# Reading a Mixed Surface: An Antibody Fv on a Bacterial Big-1 Domain

How do you hold a surface that is greasy in one place and charged in the next? That is the chemical problem here. The target is a Big-1 domain-containing protein from Pseudomonadota. The patch in question offers oily side chains such as L88, P89 and I90, an acid at E47 and a base at R86 close by, and a flexible N-terminal stretch that includes the aromatic Y3. A binder has to satisfy all of these at once.

The target's sequence: MSYVSPENSKILYGSKPQVLADGTHAAVIKIRLRDHWNRPVSGRQTEIIADVPTAQITQPGPTDNEGLALAYVRSTVPGPVNVTARVLPIGQVIA

The binder is an antibody Fv, with a heavy chain (VH) and a light chain (VL), each numbered sequentially from its first residue.

The starting binder: VH: DVKLQESGGGLVQPGGSLKLSCAASGFTFSSYEMSWVRQTPEKRLEWVAYIHSSGKFTYYPDTVKGRFTISRDNAKNTLYLQMNSLKEDTAMYYCARHGYSAGETIPMDVWGAGTTVTVSS VL: DIQMTQSPSSLSASLGGKVTITCKASQDVYKYVAWYQHKPGKGPRLLIHYASKLQPGIPSRFSGSGSGRDYSFSISNLEPEDIATYYCLQNYYLLTFGGGTKLEIK

Predicted structure:
């Protein structure tokens, strides 16, 4: 298992970070983890943290063989939702 | 005041089991990740278990994996450590809280005073 | 596993002096290093995280630095209450403590 590089890892939005205010449509958040040699990091669990309490987050599973994982954010309040990711346990924060 | 209080330590025979508790007060327990750390008779500190604030994610070092189980009851503000198949596990056991501030993880920012576990025949 | 080799294992210094403790990681840990103070009968106390960030309420005479594999912790203007054992910790991947440094003041 490769160790995560915060500099080479990022959050990739699959669409605009706006969500429909009906609580059923979700913005797709893609997490990409890379090591310090810029290789994919698989099997790693992260947690998505939103900047607003109205956001409902479907947390991702572990990263796949390409270092990718998907999360979903829903909100009943229109507007942007900013997210960060933390690598578990007690690891790096990905901006 | 943020406080952690361990209990449940004692004398146990090799191969036996023991369950430790940690009572939390002075903060929103359900919002914080927690760990158990032990100090061996040789005065080494060893991390032995981690649990996410939700209770859904746990991690262990290889030395205890499969023998120790960390759990939490967020309604009771209590952290637990179930220890089975005890062997070279004599130590002072501490519970510890992990902080999060300004986009940073803060490892073990609050600790209890510890509870002693002695494994001897 | 990432190993943290802490030096020295013990040291003795005069009041008002300065001491430095080092930890070397078995691989790069990218500044994910914390320093703890431990006194008998109490739980450890976090002093510094992310190599150099001082915890609230900790006196500025405590400091930390480092990068890559090499990290240092210093106490200046030593006071009697600084008698303790000090540990480094890496939290880059899992959690691993250094072997500790027992500080005596004479």
């Amino acid at each position: 298992m490769s160790y995560v590089s915060p500099e080479n890892s990022k959050i990739l939005y699959g669409s605009k970070p706006q969500v429909l205010a009906d609580g059923t449509h979700a913005a797709v958040i893609k997490i990409r983890l890379r090591d310090h040699w810029n290789r994919p990091v698989s099997g790693r669990q992260t947690e998505i943290i939103a900047d607003v309490p109205t956001a409902q987050i479907t947390q991702p599973g572990p990263t796949d063989n390409e270092g990718l994982a998907l999360a979903y954010v829903r909100s009943t309040v229109p507007g942007p939702v900013n997210v960060t990711a933390r690598v578990l346990p007690i690891g790096q924060v990905i901006a | 005041d943020v406080k952690l209080q361990e209990s449940g330590g004692g004398l146990v025979q090799p191969g036996g089991s023991l369950k430790l508790s940690c009572a939390a007060s002075g903060f929103t327990f359900s919002s914080y990740e927690m760990s158990w750390v032990r100090q061996t008779p040789e005065k080494r500190l060893e991390w032995v278990a981690y649990i996410h604030s939700s209770g859904k994610f746990t991690y262990y070092p290889d030395t205890v994996k499969g023998r120790f189980t960390i759990s939490r009851d967020n309604a009771k503000n209590t952290l637990y450590l179930q220890m089975n198949s005890l062997k070279e596990d004599t130590a002072m056991y501490y519970c510890a809280r992990h902080g999060y501030s300004a986009g940073e993880t803060i490892p073990m920012d609050v600790w209890g005073a510890g509870t002693t576990v002695t494994v001897s025949s | 596993d990432i190993q943290m080799t802490q030096s020295p294992s013990s040291l003795s210094a005069s009041l008002g002096g300065k001491v430095t403790i080092t930890c070397k990681a078995s691989q790069d840990v990218y500044k994910y290093v914390a320093w703890y103070q431990h006194k008998p009968g109490k739980g450890p106390r976090l002093l510094i995280h992310y190599a150099s960030k001082l915890q609230p309420g900790i006196p500025s005479r405590f400091s930390g630095s480092g990068s890559g594999r090499d990290y240092s912790f210093s106490i200046s203007n030593l006071e009697p209450e600084d008698i303790a054992t000090y540990y480094c910790l890496q939290n880059y991947y899992l959690l691993t403590f250094g072997g500790g440094t027992k500080l005596e003041i004479k």

Every structure and every effect described here was computed from models of the interface; none was measured in an experiment. Each mutant is compared with the baseline, meaning the best design so far.

## CDR-L3 at Y3, and CDR-H3 at I49 and R86

Start with VL Y92, in CDR-L3. True or false: the substitution Y92R would cost the binder some of its binding to the target? True; binding is predicted to be lost, and the baseline stays. In the baseline, this tyrosine lies against the target's Y3, V4 and Q92 and hydrogen-bonds to H36 and to the backbone of V4. The mutant's pose is too uncertain to say what R92 touches. A likely reason for the loss is that arginine lacks the aromatic ring that suits this partly greasy surface.

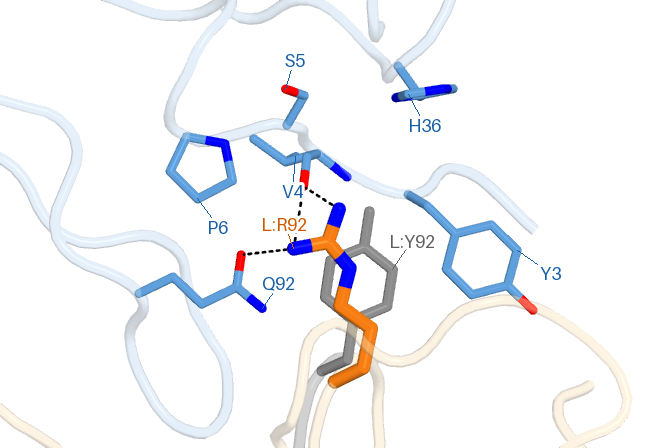
Close-up of VL Y92R with the target's Y3, V4, S5, P6, H36 and Q92; the old side chain is gray, the new one orange and the target's residues blue. Dashes in these pictures mark polar contacts in a single prediction; some don't hold up in repeat predictions, and the text doesn't count them.

Now cross to CDR-H3. Say we engineered VH Y100P into the binder. Gain, loss, or no real change in binding? No real change is predicted, so the baseline is kept. Y100 rests against the target's I49 and R86, whereas P100 makes no lasting contact. Elsewhere, VL Y30 picks up a hydrogen bond to the target's H36, which may help to offset what is lost. The tyrosine, it seems, was not contributing much here.

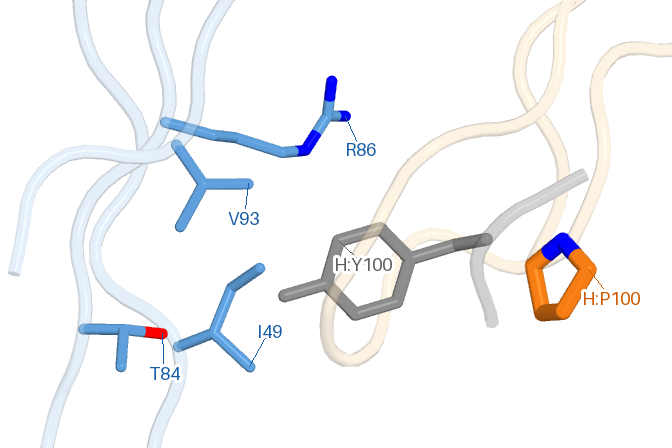
Close-up of VH Y100P with the target's I49, T84, R86 and V93.

## CDR-H2 and CDR-H1 around L88, P89 and R86

VH Y59 sits in CDR-H2. How would you describe the impact of Y59N on binding? Negative, most likely, according to the prediction; the baseline stands. The tyrosine covers the target's L88 and P89, two nonpolar residues. The model gives no trustworthy placement for N59, so its contacts remain unknown. Still, asparagine is smaller and more polar, and probably a poorer cover for that greasy pair.

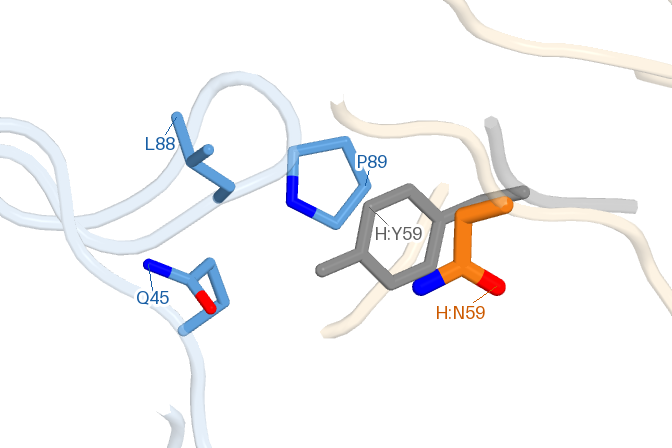
Close-up of VH Y59N with the target's Q45, L88 and P89.

What about an acid? VH E33, in CDR-H1, forms a salt bridge with the target's R86 and also touches I90, though it lies close to E47, which carries the same charge. Weaker or stronger: the binder with E33L? Weaker, by the computed ranking, and the baseline is unchanged. The mutant's pose is again uncertain. Leucine could suit I90, but it has no charge to offer R86, and that is the probable cost.

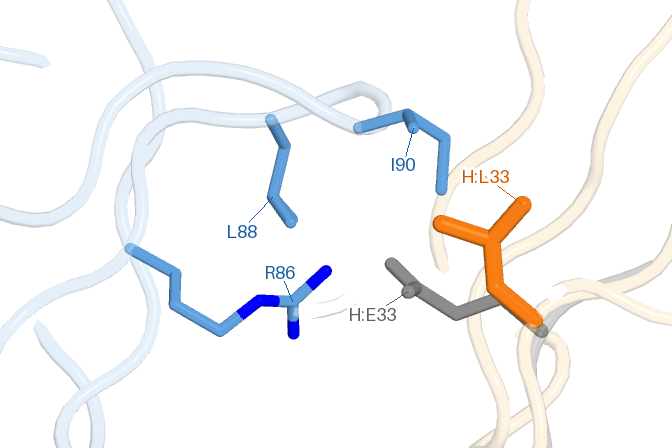
Close-up of VH E33L, laid onto the earlier design's pose, with the target's R86, L88 and I90.

## CDR-L1 at Y3, then back to R86, P89 and I90

VL Q27 is in CDR-L1, beside the target's Y3. If you can, please tell me: with Q27I, does the binder become less sticky toward the target? No, it is predicted to become stickier, and this mutant becomes the new baseline. Glutamine both touches Y3 and hydrogen-bonds to it; isoleucine gives up the hydrogen bond but keeps the contact. Nearby, VL Y30 moves its contact from H36 to P6, VL Y92 loses its hydrogen bond to H36, and VL N91 gains contact with I90. Perhaps a nonpolar side chain is simply the better partner for the ring of Y3.

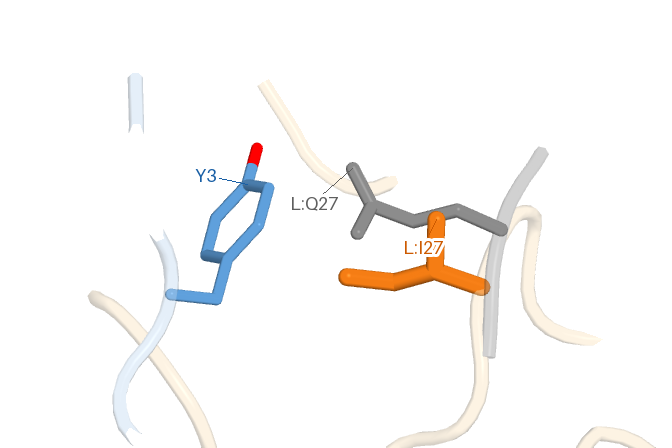
Close-up of VL Q27I with the target's Y3.

Return to VH E33, this time with its charge reversed. How would E33R change the binder's engagement with the target? It weakens engagement, by a large margin in the prediction, and the baseline carries on. You might have hoped that arginine would pair with E47. The model offers no reliable pose to show whether it does. What we do know is that glutamate's salt bridge with R86 cannot survive the change, and that two positive charges near each other repel, which probably explains the loss.

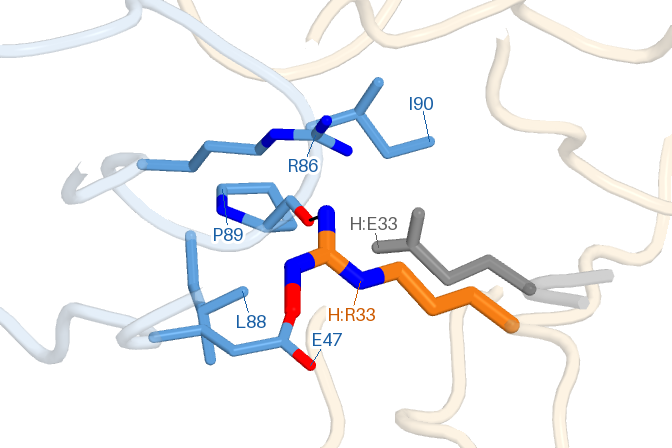
Close-up of VH E33R with the target's E47, R86, L88, P89 and I90.

VH Y50, in CDR-H2, lies over the target's P89 and I90. True or false: Y50S would cost the binder some of its binding? True, and the predicted loss is large; the baseline holds. Here too the mutant's pose is unclear. Serine is small and polar, so it likely leaves bare the nonpolar surface that the tyrosine covers.

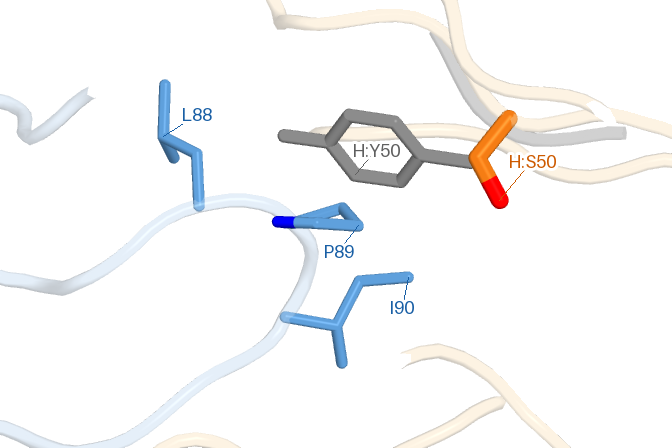
Close-up of VH Y50S with the target's L88, P89 and I90.

## CDR-H3 over I49 to D51 and N82 to T84

VH A102 is in CDR-H3, and its short side chain makes no steady contact with the target. Say we engineered A102F into the binder. Gain, loss, or no real change? A gain, and a large one in the prediction, so this mutant becomes the baseline. F102 reaches I49, A50, D51, N82, V83 and T84. There is a price: VH E33, VH Y50 and VL N91 each lose their contact with I90. The large aromatic side chain probably more than repays it by covering surface that alanine is too small to reach.

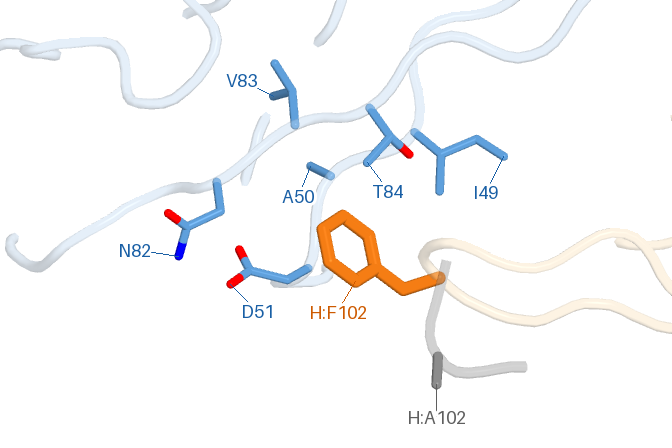
Close-up of VH A102F, with the old binder laid onto the new pose, and the target's I49, A50, D51, N82, V83 and T84.

## E47, the N-terminal stretch, and L88 with P89

VH S53, in CDR-H2, has no steady contact with the target. How would you describe the impact of S53Y on binding? Negative, most likely, as the model ranks it; the baseline stays. Are you surprised? Y53 does gain a contact and a hydrogen bond with E47, and VH Y50 regains I90. But VH H52 loses its contact with E47, and VH T105 loses its contact with I90. One reading is that the bulky newcomer crowds a neighbor already serving E47.

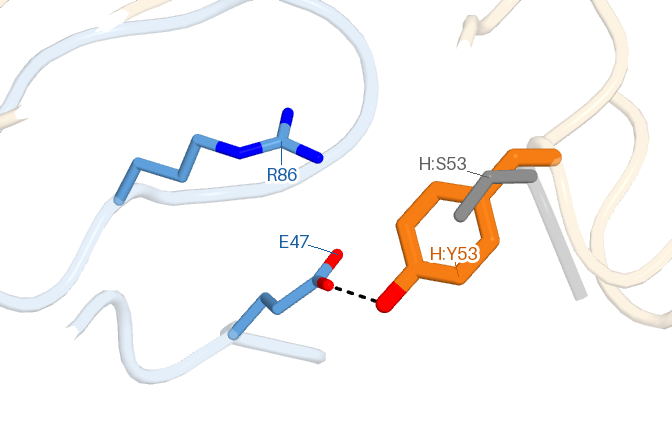
Close-up of VH S53Y with the target's E47 and R86.

We have met VL Y92R before, but the baseline has since changed. Weaker or stronger: the binder with Y92R now? Weaker, and far weaker by prediction, so the baseline remains. This time we can see the arginine: it forms a salt bridge with the target's E7, touches P6, and makes a hydrogen bond from its own backbone to Q92. Yet the tyrosine's contacts with Y3 and V4 are gone, the whole pose shifts, and VH F102 loses I49, A50 and D51. The new salt bridge apparently does not pay for that disruption.

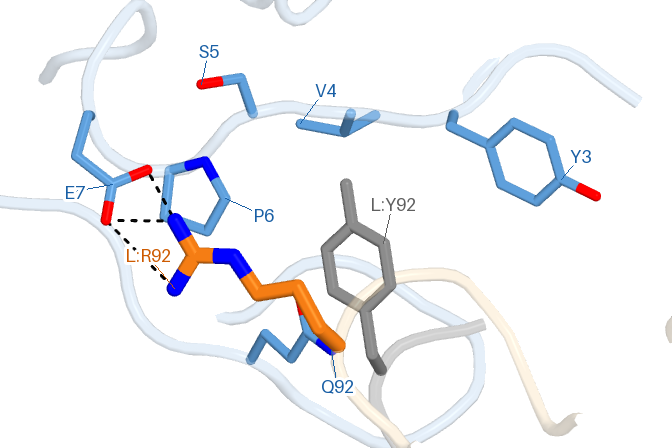
Close-up of VL Y92R with the target's Y3, V4, S5, P6, E7 and Q92.

If asparagine is a poor cover for L88 and P89, would a larger ring do better than tyrosine? Tell me, if you can: with VH Y59W, does the binder become less sticky toward the target? Yes, less sticky, the model predicts, and the baseline is kept. W59 still touches both L88 and P89. Around it, however, VH F57 loses L88 and VL N91 loses its hydrogen bond to the backbone of I90, while VH Y50 gains I90. The extra bulk may be disturbing its neighbors.

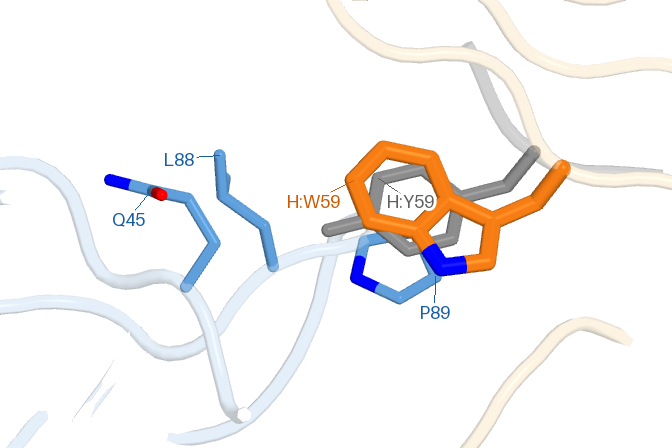
Close-up of VH Y59W with the target's Q45, L88 and P89.

## The tip of CDR-H3, from I49 to V93

Does position 102 need a ring, or just something greasy? How would VH F102L change the binder's engagement with the target? It weakens engagement, in the computed ranking, and the baseline stands. F102 touches six target residues, from I49 to D51 and N82 to T84; L102 holds none of them steadily. Leucine is nonpolar too, but smaller and without a ring, so greasiness alone seems not to be enough.

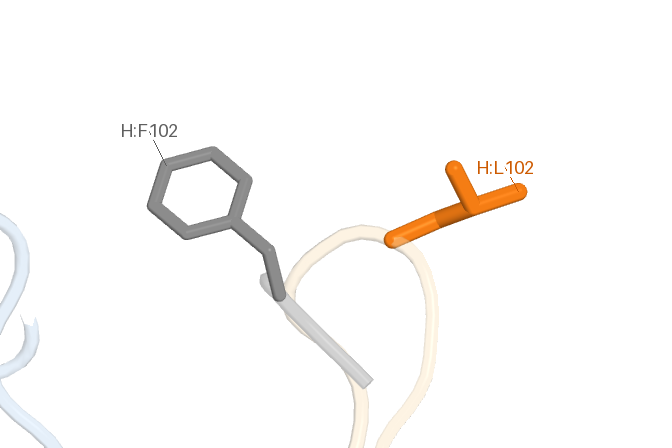
Close-up of VH F102L, with the old binder laid onto the new pose; no target residue is close enough to be drawn.

Try a compact, rigid residue at the same place. True or false: VH F102P would cost the binder some of its binding? True, binding is predicted to be lost, and the baseline is unchanged. P102 also keeps no steady contact with the target, probably because it is too small to replace the phenyl ring.

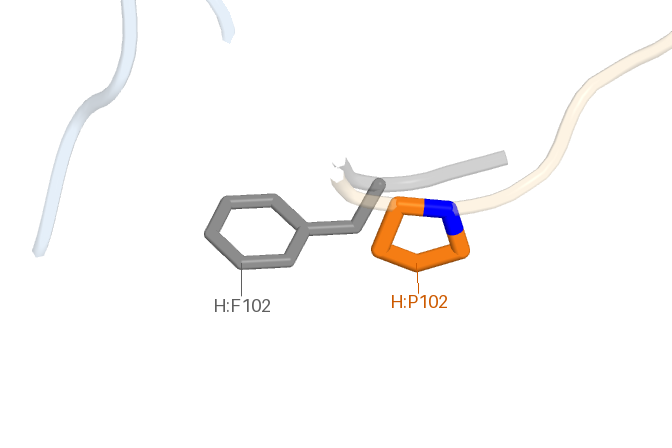
Close-up of VH F102P, with the old binder laid onto the new pose; no target residue is close enough to be drawn.

Next door is VH G103. Say we engineered G103L into the binder. Gain, loss, or no real change? No real change is expected, and the baseline stays. Glycine only grazes the target's T84 and V93, and leucine does no more than that. VH F102 gains a hydrogen bond from its backbone to T84, without visible benefit in the ranking. The added side chain seems to find little to hold.

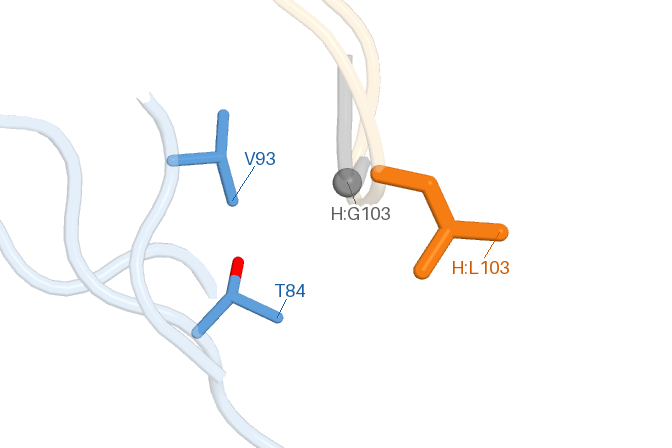
Close-up of VH G103L with the target's T84 and V93.

Finally, VH Y100 again, which in the present baseline has only a marginal contact with I49. How would you describe the impact of Y100R on binding? Positive, most likely, by the model's estimate, and this mutant becomes the baseline. R100 forms a salt bridge with the target's E47, although it also sits near R86, which has the same charge. The attraction to E47 presumably outweighs that repulsion.

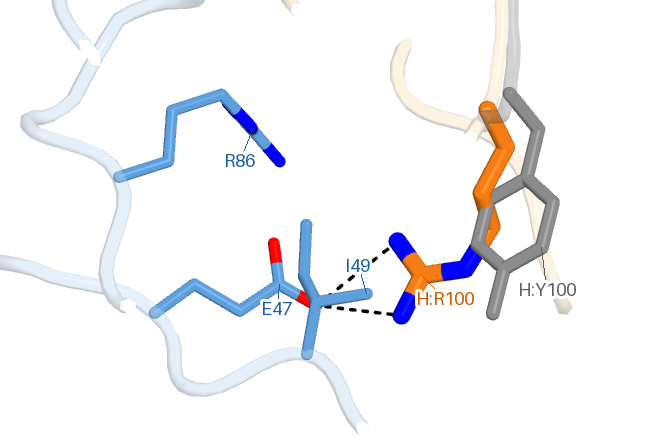
Close-up of VH Y100R with the target's E47, I49 and R86.

That last mutant is the overall best design. It carries VL Q27I, VH A102F and VH Y100R, and is predicted to bind far better than the starting binder.

The final binder: VH: DVKLQESGGGLVQPGGSLKLSCAASGFTFSSYEMSWVRQTPEKRLEWVAYIHSSGKFTYYPDTVKGRFTISRDNAKNTLYLQMNSLKEDTAMYYCARHGRSFGETIPMDVWGAGTTVTVSS VL: DIQMTQSPSSLSASLGGKVTITCKASIDVYKYVAWYQHKPGKGPRLLIHYASKLQPGIPSRFSGSGSGRDYSFSISNLEPEDIATYYCLQNYYLLTFGGGTKLEIK

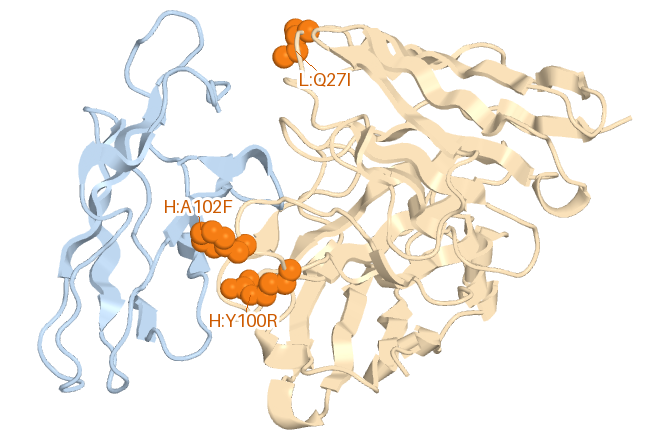
The whole final complex, with the target in pale blue, the binder in pale orange, and the side chains that differ from the start as orange spheres.

## What this target wants from a binder

So what do the predictions favor? First, a large aromatic side chain at VH 102, over I49 to D51 and N82 to T84: phenylalanine outranks alanine, leucine and proline there. Second, charges matched to their partners: an acid at VH 33 for R86, where both leucine and arginine rank worse, and a base at VH 100 for E47, where tyrosine and proline rank about equally in the starting design.

Third, tyrosines over the greasy parts. VH Y50 covers P89, and serine is a poor substitute. VH Y59 covers L88 and P89, and neither the smaller asparagine nor the larger tryptophan matches it. VL Y92 serves Y3 and V4, and arginine ranks worse there in both baselines tried. At VL 27, beside Y3, nonpolar isoleucine is preferred to glutamine.

What is best avoided? Placing a positive charge at VH 33, trimming the aromatic residues tested, and adding bulk at VH 53, where a new bond to E47 does not bring a predicted gain. VH 103 appears indifferent, at least to leucine. The broader lesson is to judge a substitution by the whole interface, since a new contact can cost its neighbors theirs.